Substitutions in a minibinder against a MarR family regulator

The target is a DNA-binding transcriptional regulator of the MarR family, from Actinomycetes. Its site is a mostly helical surface where aromatic and aliphatic side chains lie among charged ones. The binder is a 90-residue minibinder. Every structure and every effect on binding described here comes from computation, not experiment.

Target sequence: MWSRLIALHAQVEGRLAAAVQRGHGLGLSEYRALGFLAEAPDGELRMQDLSARLGLNQSSVTRLVGRLDAAGLAYRDLCPDDRRGVYAVITDKGRERHRSAGDTYRDTLTLALDESDDDTVAALRRAHVRLL

Starting binder sequence: SEIWTFLDKSKVAVRWLASSRGPRLERLIEVLQEIVRAFYPFARTPESRRYYDEIQSLLAAIKANGGGDRAAWERVLRNLDEFQRALYRV

Computed backbone of the complex, before any changes:
């Protein structure tokens, strides 16, 4: 049971990553980071808050934001007067890239879940869950 | 999908989850967090985002504690149910 859930999740994540990379030149974690930033007030989050939302350690998020910065999609705010806070900040280019990738992401996830085996379809009839 | 159906078969799963410990449980919690995170782009209302945040907080607490009791897992499953409903209302 658990191994099937883990395997299905890995398959879905792989399809999402491939679709977003092919269509928009983004890694999946990069897409998700832009999403959390775009929804945040003023388009910014403390690096530790972004790390928590992404489920990644701090060094990984630092490298991820560095890649976004190199692409002009986000940057780190290292204000000298704020000794306790480093922020990740989305750019207008980052908002546009995230917006354009959003339909691809949602369509791919919806399709991947609909292509689950017949047991999954039967289980959906018994559950009160709709995915859309 | 099997993911949501599995999570909805809550009462049998809760007993098993409440007795589970160790690296296998930790990996399962991480997978659950990843699954919930994958639906964030559908969480377009403050209500749905509140449930999202609560689920992630509950799972993180269970992981940090090395396990959870029946009440903790029942709370996770109730919030998952509410999250799913909030996704489809908008």
């Amino acid at each position: 049971m658990w191994s099937r859930l883990i395997a299905l999740h890995a398959q879905v994540e792989g399809r999402l990553a491939a679709a977003v990379q092919r269509g928009h030149g983004l890694g999946l974690s990069e897409y998700r980071a832009l999403g959390f930033l775009a929804e945040a007030p003023d388009g910014e989050l403390r690096m530790q808050d972004l790390s928590a939302r992404l489920g990644l350690n701090q060094s990984s998020v630092t490298r991820l934001v560095g890649r976004l910065d190199a692409a002009g999609l986000a940057y780190r705010d290292l204000c000298p007067d704020d000794r306790r806070g480093v922020y990740a900040v989305i750019t207008d280019k980052g908002r546009e890239r995230h917006r354009s990738a959003g339909d691809t992401y949602r369509d791919t996830l919806t399709l991947a879940l609909d292509e689950s085996d017949d047991d999954t379809v039967a289980a959906l009839r018994r559950a009160h869950v709709r995915l859309l | 999908s099997e993911i949501w159906t599995f999570l909805d078969k809550s009462k049998v799963a809760v007993r098993w989850l409440a007795s589970s410990r160790g690296p296998r449980l930790e990996r399962l919690i991480e997978v659950l967090q990843e699954i919930v995170r994958a639906f964030y782009p559908f969480a377009r209302t403050p209500e749905s985002r509140r449930y999202y945040d609560e689920i992630q907080s509950l799972l993180a607490a269970i992981k940090a504690n090395g396990g959870g009791d029946r009440a903790a897992w029942e709370r996770v499953l109730r919030n998952l149910d509410e999250f799913q409903r909030a996704l489809y209302r908008v």

At the start, binder helix 1 lies against target M1, W2, L5 and L8. Helix 2 runs from target W2 past H9 toward F36, Y105 and L109, and helix 3 reaches target F36 and E39. Each trial modifies the working design, meaning the best one so far, and is judged against it.

1. With A38S, predicted affinity for the target increases. This helix 2 residue hydrogen bonds to target Y105 through its backbone, which serine does just as alanine does. The binder also shifts, and its D53 gains a salt bridge with target R53, so the benefit may come from the new placement more than from the hydroxyl itself. A38S is carried forward.

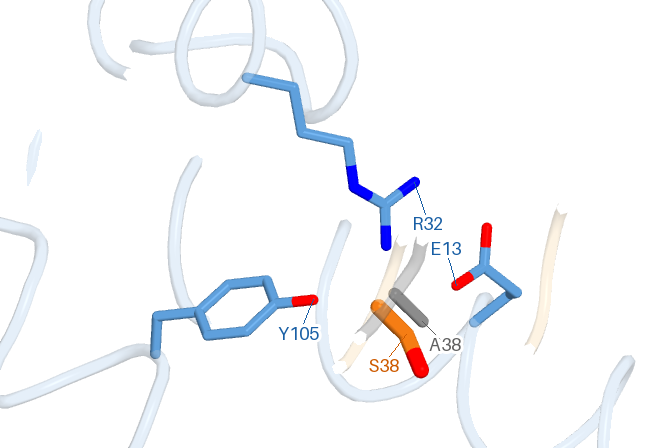
A38S, with the old side chain in gray, the new one in orange, and target E13, R32 and Y105 in blue. Here and below, any dashes link polar atoms that lie close in one sampled model; the text follows the consensus of the predictions, so the two can differ.

2. For R44Q, the computed verdict is a severely impaired binder. Binder R44 sits in a loop and rests against target R106, although both are positive. Glutamine would remove that repulsion, yet the variant has no reliable placement on the target. Arginines can stack on one another, and that contact may outweigh the cost in charge. R44 stays.

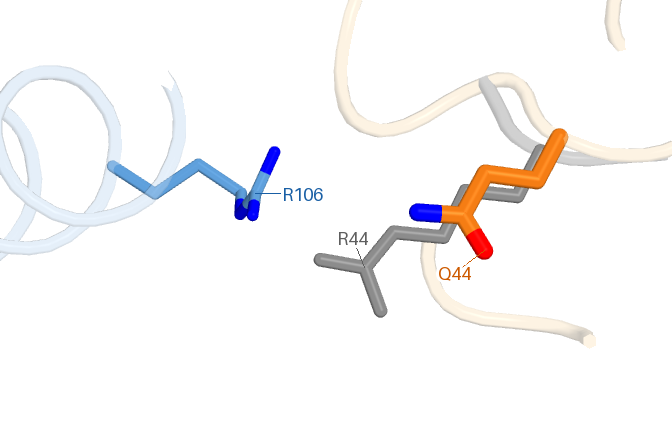
R44Q beside target R106, with the variant laid onto the earlier design's pose.

3. A note on F42W: predicted binding goes down sharply. In helix 2, F42 lies against target R106 and L109, whereas the tryptophan variant finds no convincing bound arrangement. Both residues are aromatic, so a reasonable inference is that the larger indole does not fit the space. The working design keeps F42.

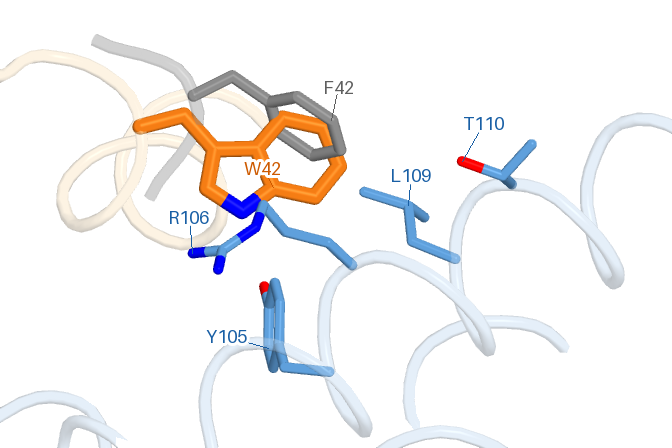
F42W, overlaid on the earlier design's pose, with target Y105, R106, L109 and T110.

4. Following E2N, modelled affinity decreases greatly. Binder E2, at the beginning of helix 1, touches the similarly charged target D114. Asparagine removes the charge, but the complex is no longer predicted with confidence. The contacts do not explain this, though asparagine's weak tendency to form helices might contribute. The substitution is dropped.

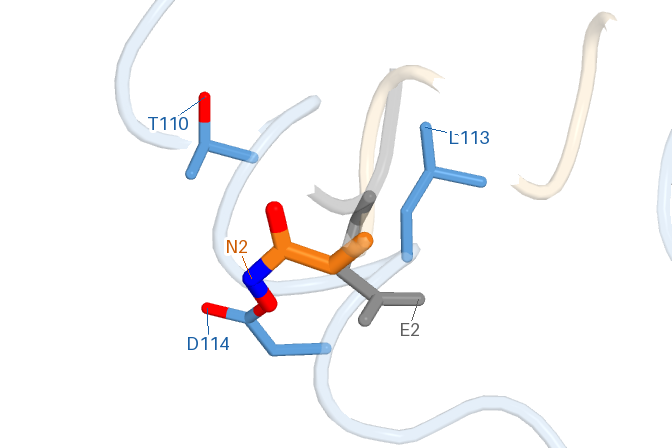
E2N with target T110, L113 and D114.

5. The R37V variant is predicted to be an impaired binder. In helix 2, R37 leans on target R32 and hydrogen bonds to the backbone of target R53; valine touches target R32 and F36 without that bond. The binder moves, gaining contacts with target G55, E39 and the R53 backbone, while binder A13 and P41 part from target W2 and Y31. The short, branched side chain seems to favor a poorer placement, and R37 stays.

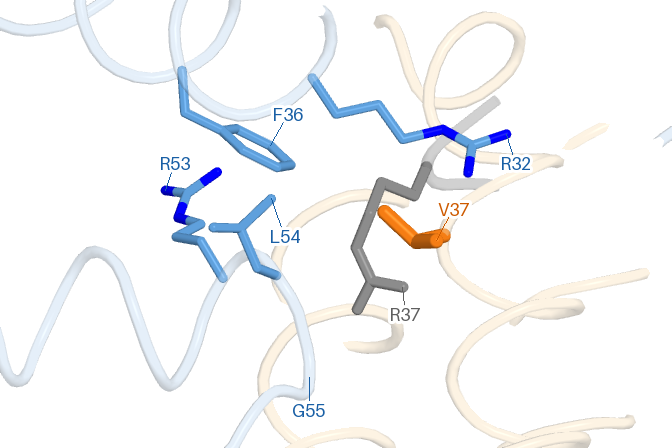
R37V among target R32, F36, R53, L54 and G55.

6. With D53Y, expected binding goes down. Binder D53, in helix 3, forms a salt bridge with target R53. Tyrosine still hydrogen bonds to that arginine and lies against it, in a shifted pose, but a neutral ring probably cannot make up for the lost charge pair. Aspartate is retained.

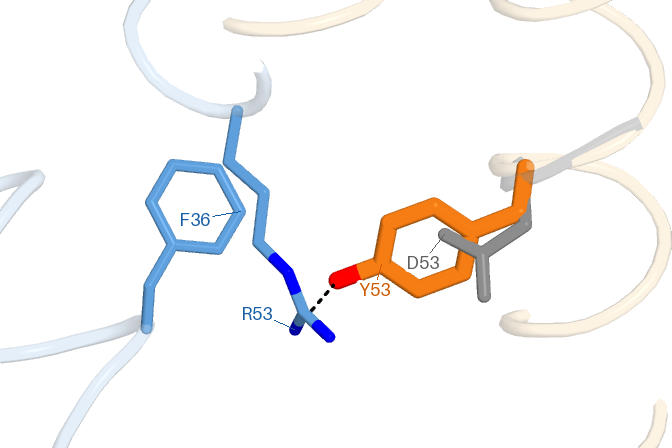
D53Y with target F36 and R53.

7. After E34L, computed affinity decreases steeply. Binder E34, in helix 2, both touches and hydrogen bonds to target H9, and the leucine variant cannot be placed with any certainty. This spot beside the histidine may prefer a polar side chain, although the result does not show that the hydrogen bond itself is needed. Leucine is not adopted.

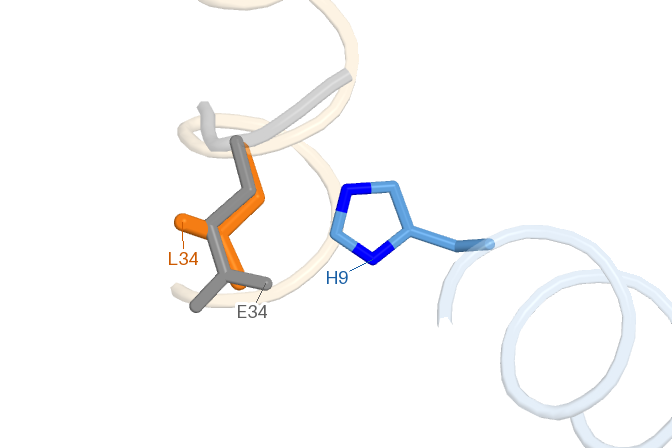
E34L next to target H9.

8. For L28Y+R37W, the predicted verdict is a badly impaired binder. Both positions are in helix 2, where L28 meets target W2, and R37 meets target R32 and the backbone of R53. With the two bulky aromatics, no dependable complex emerges. Crowding is plausible, but neither substitution can be blamed alone, and neither is kept.

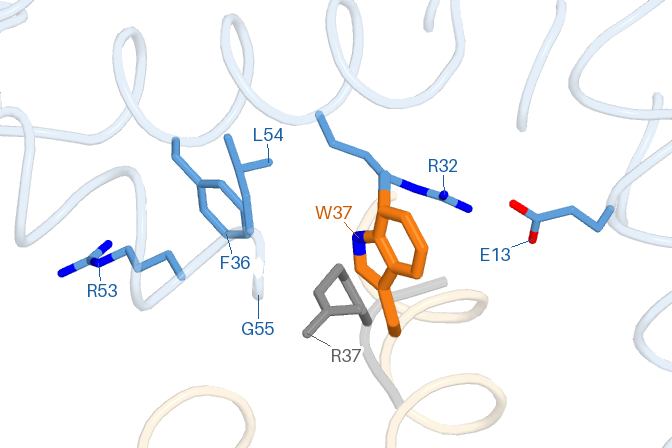
R37W with target E13, R32, F36, R53, L54 and G55.

9. A note on Y52L: modelled binding goes down a long way. Binder Y52, in helix 3, rests against target F36, and with leucine the binding mode becomes uncertain. Leucine is hydrophobic but has no flat ring, which suggests that the aromatic pairing or its reach matters. Y52 remains.

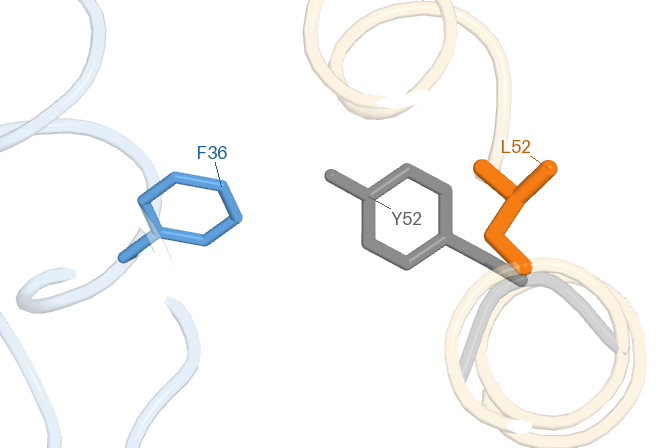
Y52L near target F36, with the variant superimposed on the earlier design's pose.

10. Following S38L, predicted affinity increases. Leucine preserves the backbone hydrogen bond to target Y105 and adds side-chain contact with target H9 and V12, probably filling space beside helix 2 that serine leaves empty. Binder V31 also reaches target W2. The gain comes even though binder E34 loses its hydrogen bond to target H9 and binder Y40 leaves target E39. L38 enters the working design.

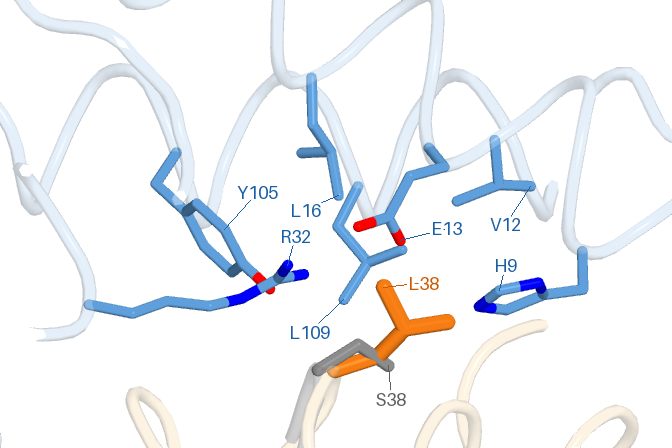
S38L with target H9, V12, E13, L16, R32, Y105 and L109.

11. The verdict on K9R is an equivalent binder, as computed. Binder K9, in helix 1, touches target L5, V121 and L124. Arginine keeps the latter two, loses L5 and forms a salt bridge with target D118. The changes may cancel, or the bridge may be worth little, as is common for charge pairs exposed to water. K9 stays.

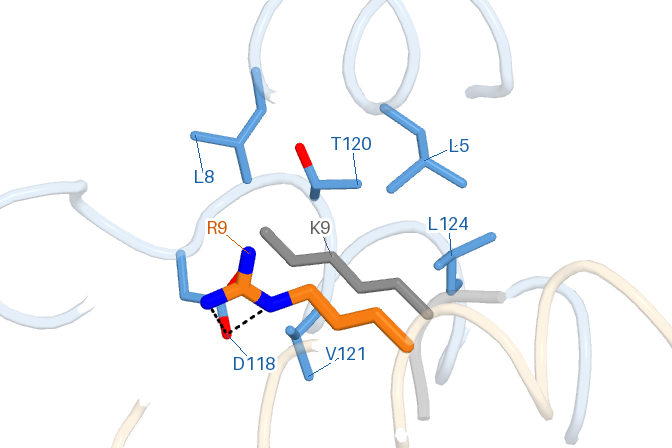
K9R with target L5, L8, D118, T120, V121 and L124.

12. With E2M+E34Q, predicted binding goes up. Binder M2 stays against target D114, without the backbone hydrogen bond that E2 makes in the working design, and Q34 stays against target H9. Binder R37 gains target F36, brings its charge close to target R32 and loses its bond to the R53 backbone, while binder F42 leaves target L109. Removing a negative charge beside D114 may help, and glutamine keeps position 34 polar, but the two effects cannot be separated. Both substitutions are carried forward.

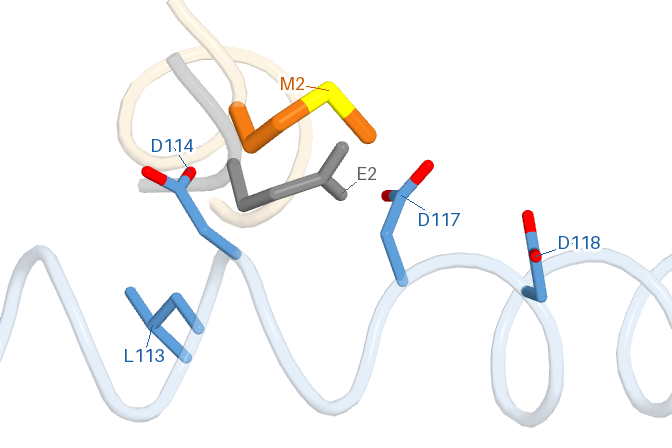
E2M with target L113, D114, D117 and D118.

13. After L17M, modelled affinity is maintained. Leucine and methionine at this helix 1 position both lie against target W2. The more flexible methionine apparently offers the indole a comparable hydrophobic surface, and the working design keeps L17.

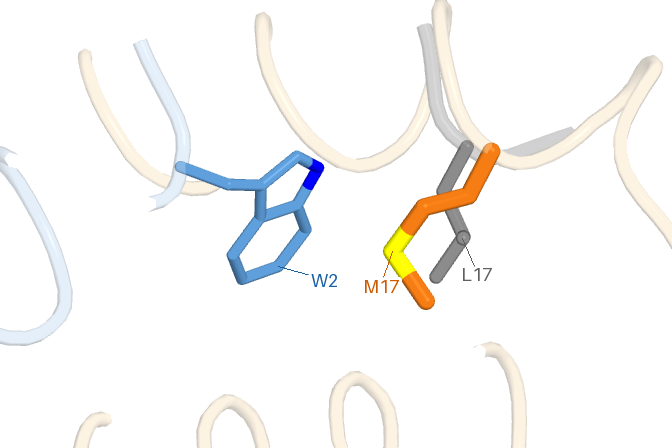
L17M beside target W2.

14. For L17V, the predicted verdict is an equivalent binder. Valine is shorter than leucine but still reaches target W2. With three hydrophobic side chains performing alike, this position seems undemanding about shape. L17 again stays.

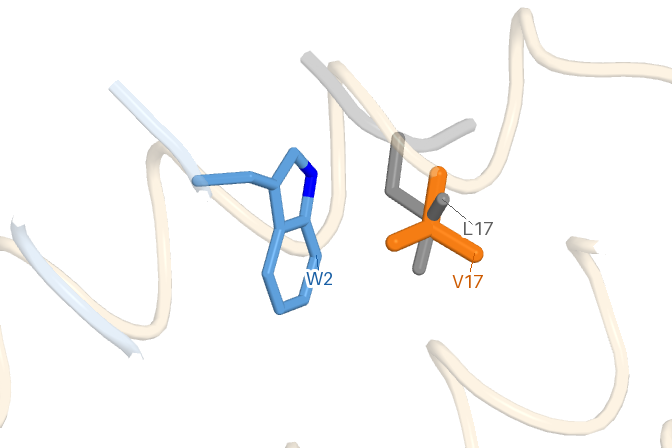
L17V beside target W2.

15. A note on M2R+V31L: expected binding stays put. Binder M2 touches target D114, whereas arginine there has no lasting contact with the target. In helix 2, L31 keeps valine's contacts with target W2 and I6 and adds L5 and H9. A loss at one position may offset a gain at the other, or both may be neutral. Neither is kept.

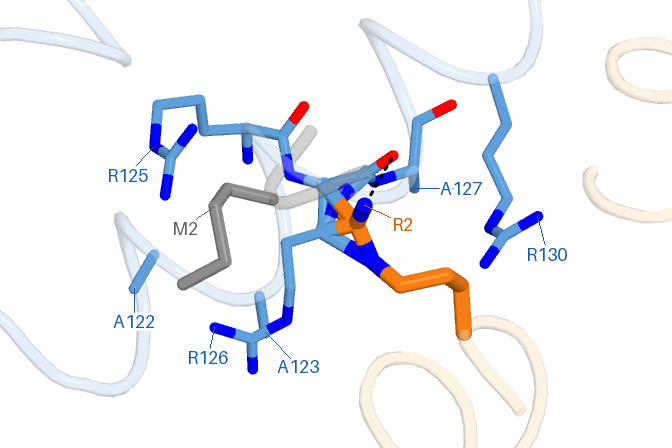
M2R, with the old binder laid onto the new pose, and target A122, A123, R125, R126, A127 and R130.

16. Following W16K, computed affinity is maintained. Binder W16, in helix 1, lies against target M1 and W2, while lysine makes no persistent contact. Giving up so large a side chain without cost suggests that its contacts contribute little. The working design is unchanged.

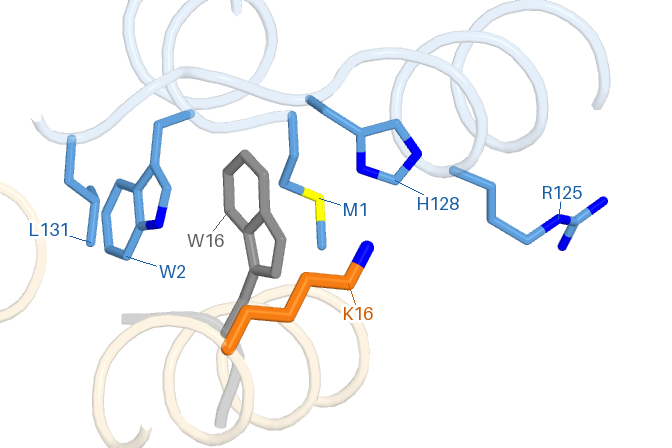
W16K with target M1, W2, R125, H128 and L131.

17. The L38Y variant is predicted to be a severely impaired binder. Leucine fits against target H9 and V12 while its backbone bonds to target Y105; tyrosine gives no trustworthy bound structure. Taken with alanine and serine, this suggests a space that accommodates leucine but not a long, rigid ring. L38 is retained.

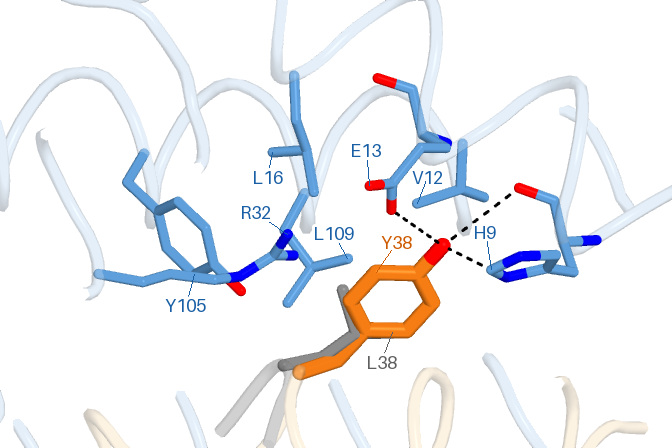
L38Y with target H9, V12, E13, L16, R32, Y105 and L109.

18. With S10L, predicted binding goes up. Neither side chain at this helix 1 position makes a consistent contact with the target, so the effect appears indirect. Binder A13 gains a backbone hydrogen bond to target W2, binder L32 also reaches W2, and binder F42 regains target L109, while binder K9 and I35 lose target T120 and L5. Leucine may stabilize helix 1 or adjust how it sits within the binder. S10L is carried forward.

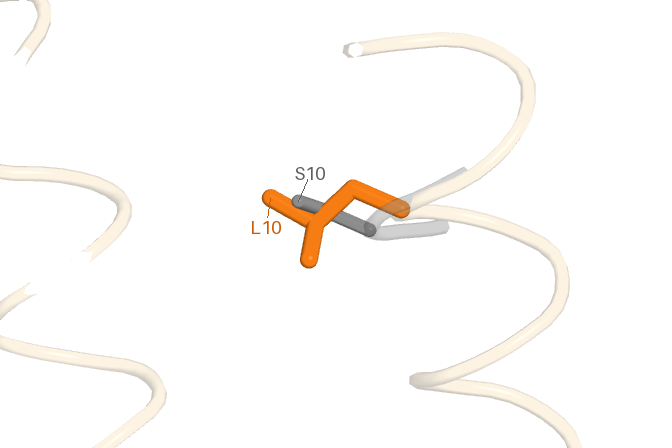
S10L, with no target residue near enough to be drawn.

The best design overall is the one from trial 18, which differs from the start by E2M+S10L+E34Q+A38L. It is predicted to bind far better than the starting design, and its interface is modelled with confidence.

Final binder sequence: SMIWTFLDKLKVAVRWLASSRGPRLERLIEVLQQIVRLFYPFARTPESRRYYDEIQSLLAAIKANGGGDRAAWERVLRNLDEFQRALYRV

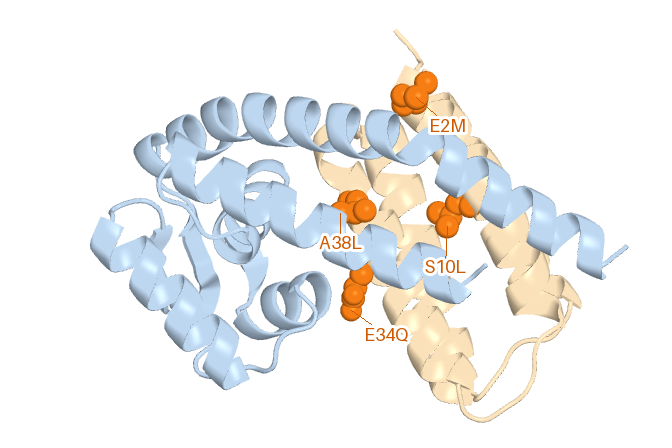
The whole final complex, with the target in pale blue, the binder in pale orange, and side chains that differ from the start as orange spheres.

Against this target, the predictions favor an interface centered on binder helix 2. Leucine is the best residue tried at position 38, against target H9 and V12. Binder F39 and F42 cover target L109, L113 and R106, and a polar residue such as glutamine suits position 34, beside target H9. Around target W2, the favored design gathers hydrophobic side chains at positions 13, 17, 28, 31 and 32. Position 17 accepts leucine, methionine or valine, and neighboring position 16 even accepts lysine. Helix 1 also benefits from leucine at position 10, and methionine at position 2 is favored when paired with Q34.

Toward the other end of the site, the predictions favor binder Y52 against target F36, an aspartate at position 53 opposite target R53, and arginines at positions 37 and 44, despite the positive target residues beside them. Binder R49 pairs with target E39, although no trial tests it.

The predictions disfavor oversized rings at binder positions 38 and 42, the L28Y+R37W pair, asparagine at 2, leucine at 34 or 52, valine at 37, glutamine at 44 and tyrosine at 53. Overall, they favor hydrophobic side chains sized to the available space, with the surrounding aromatic contacts and arginines preserved.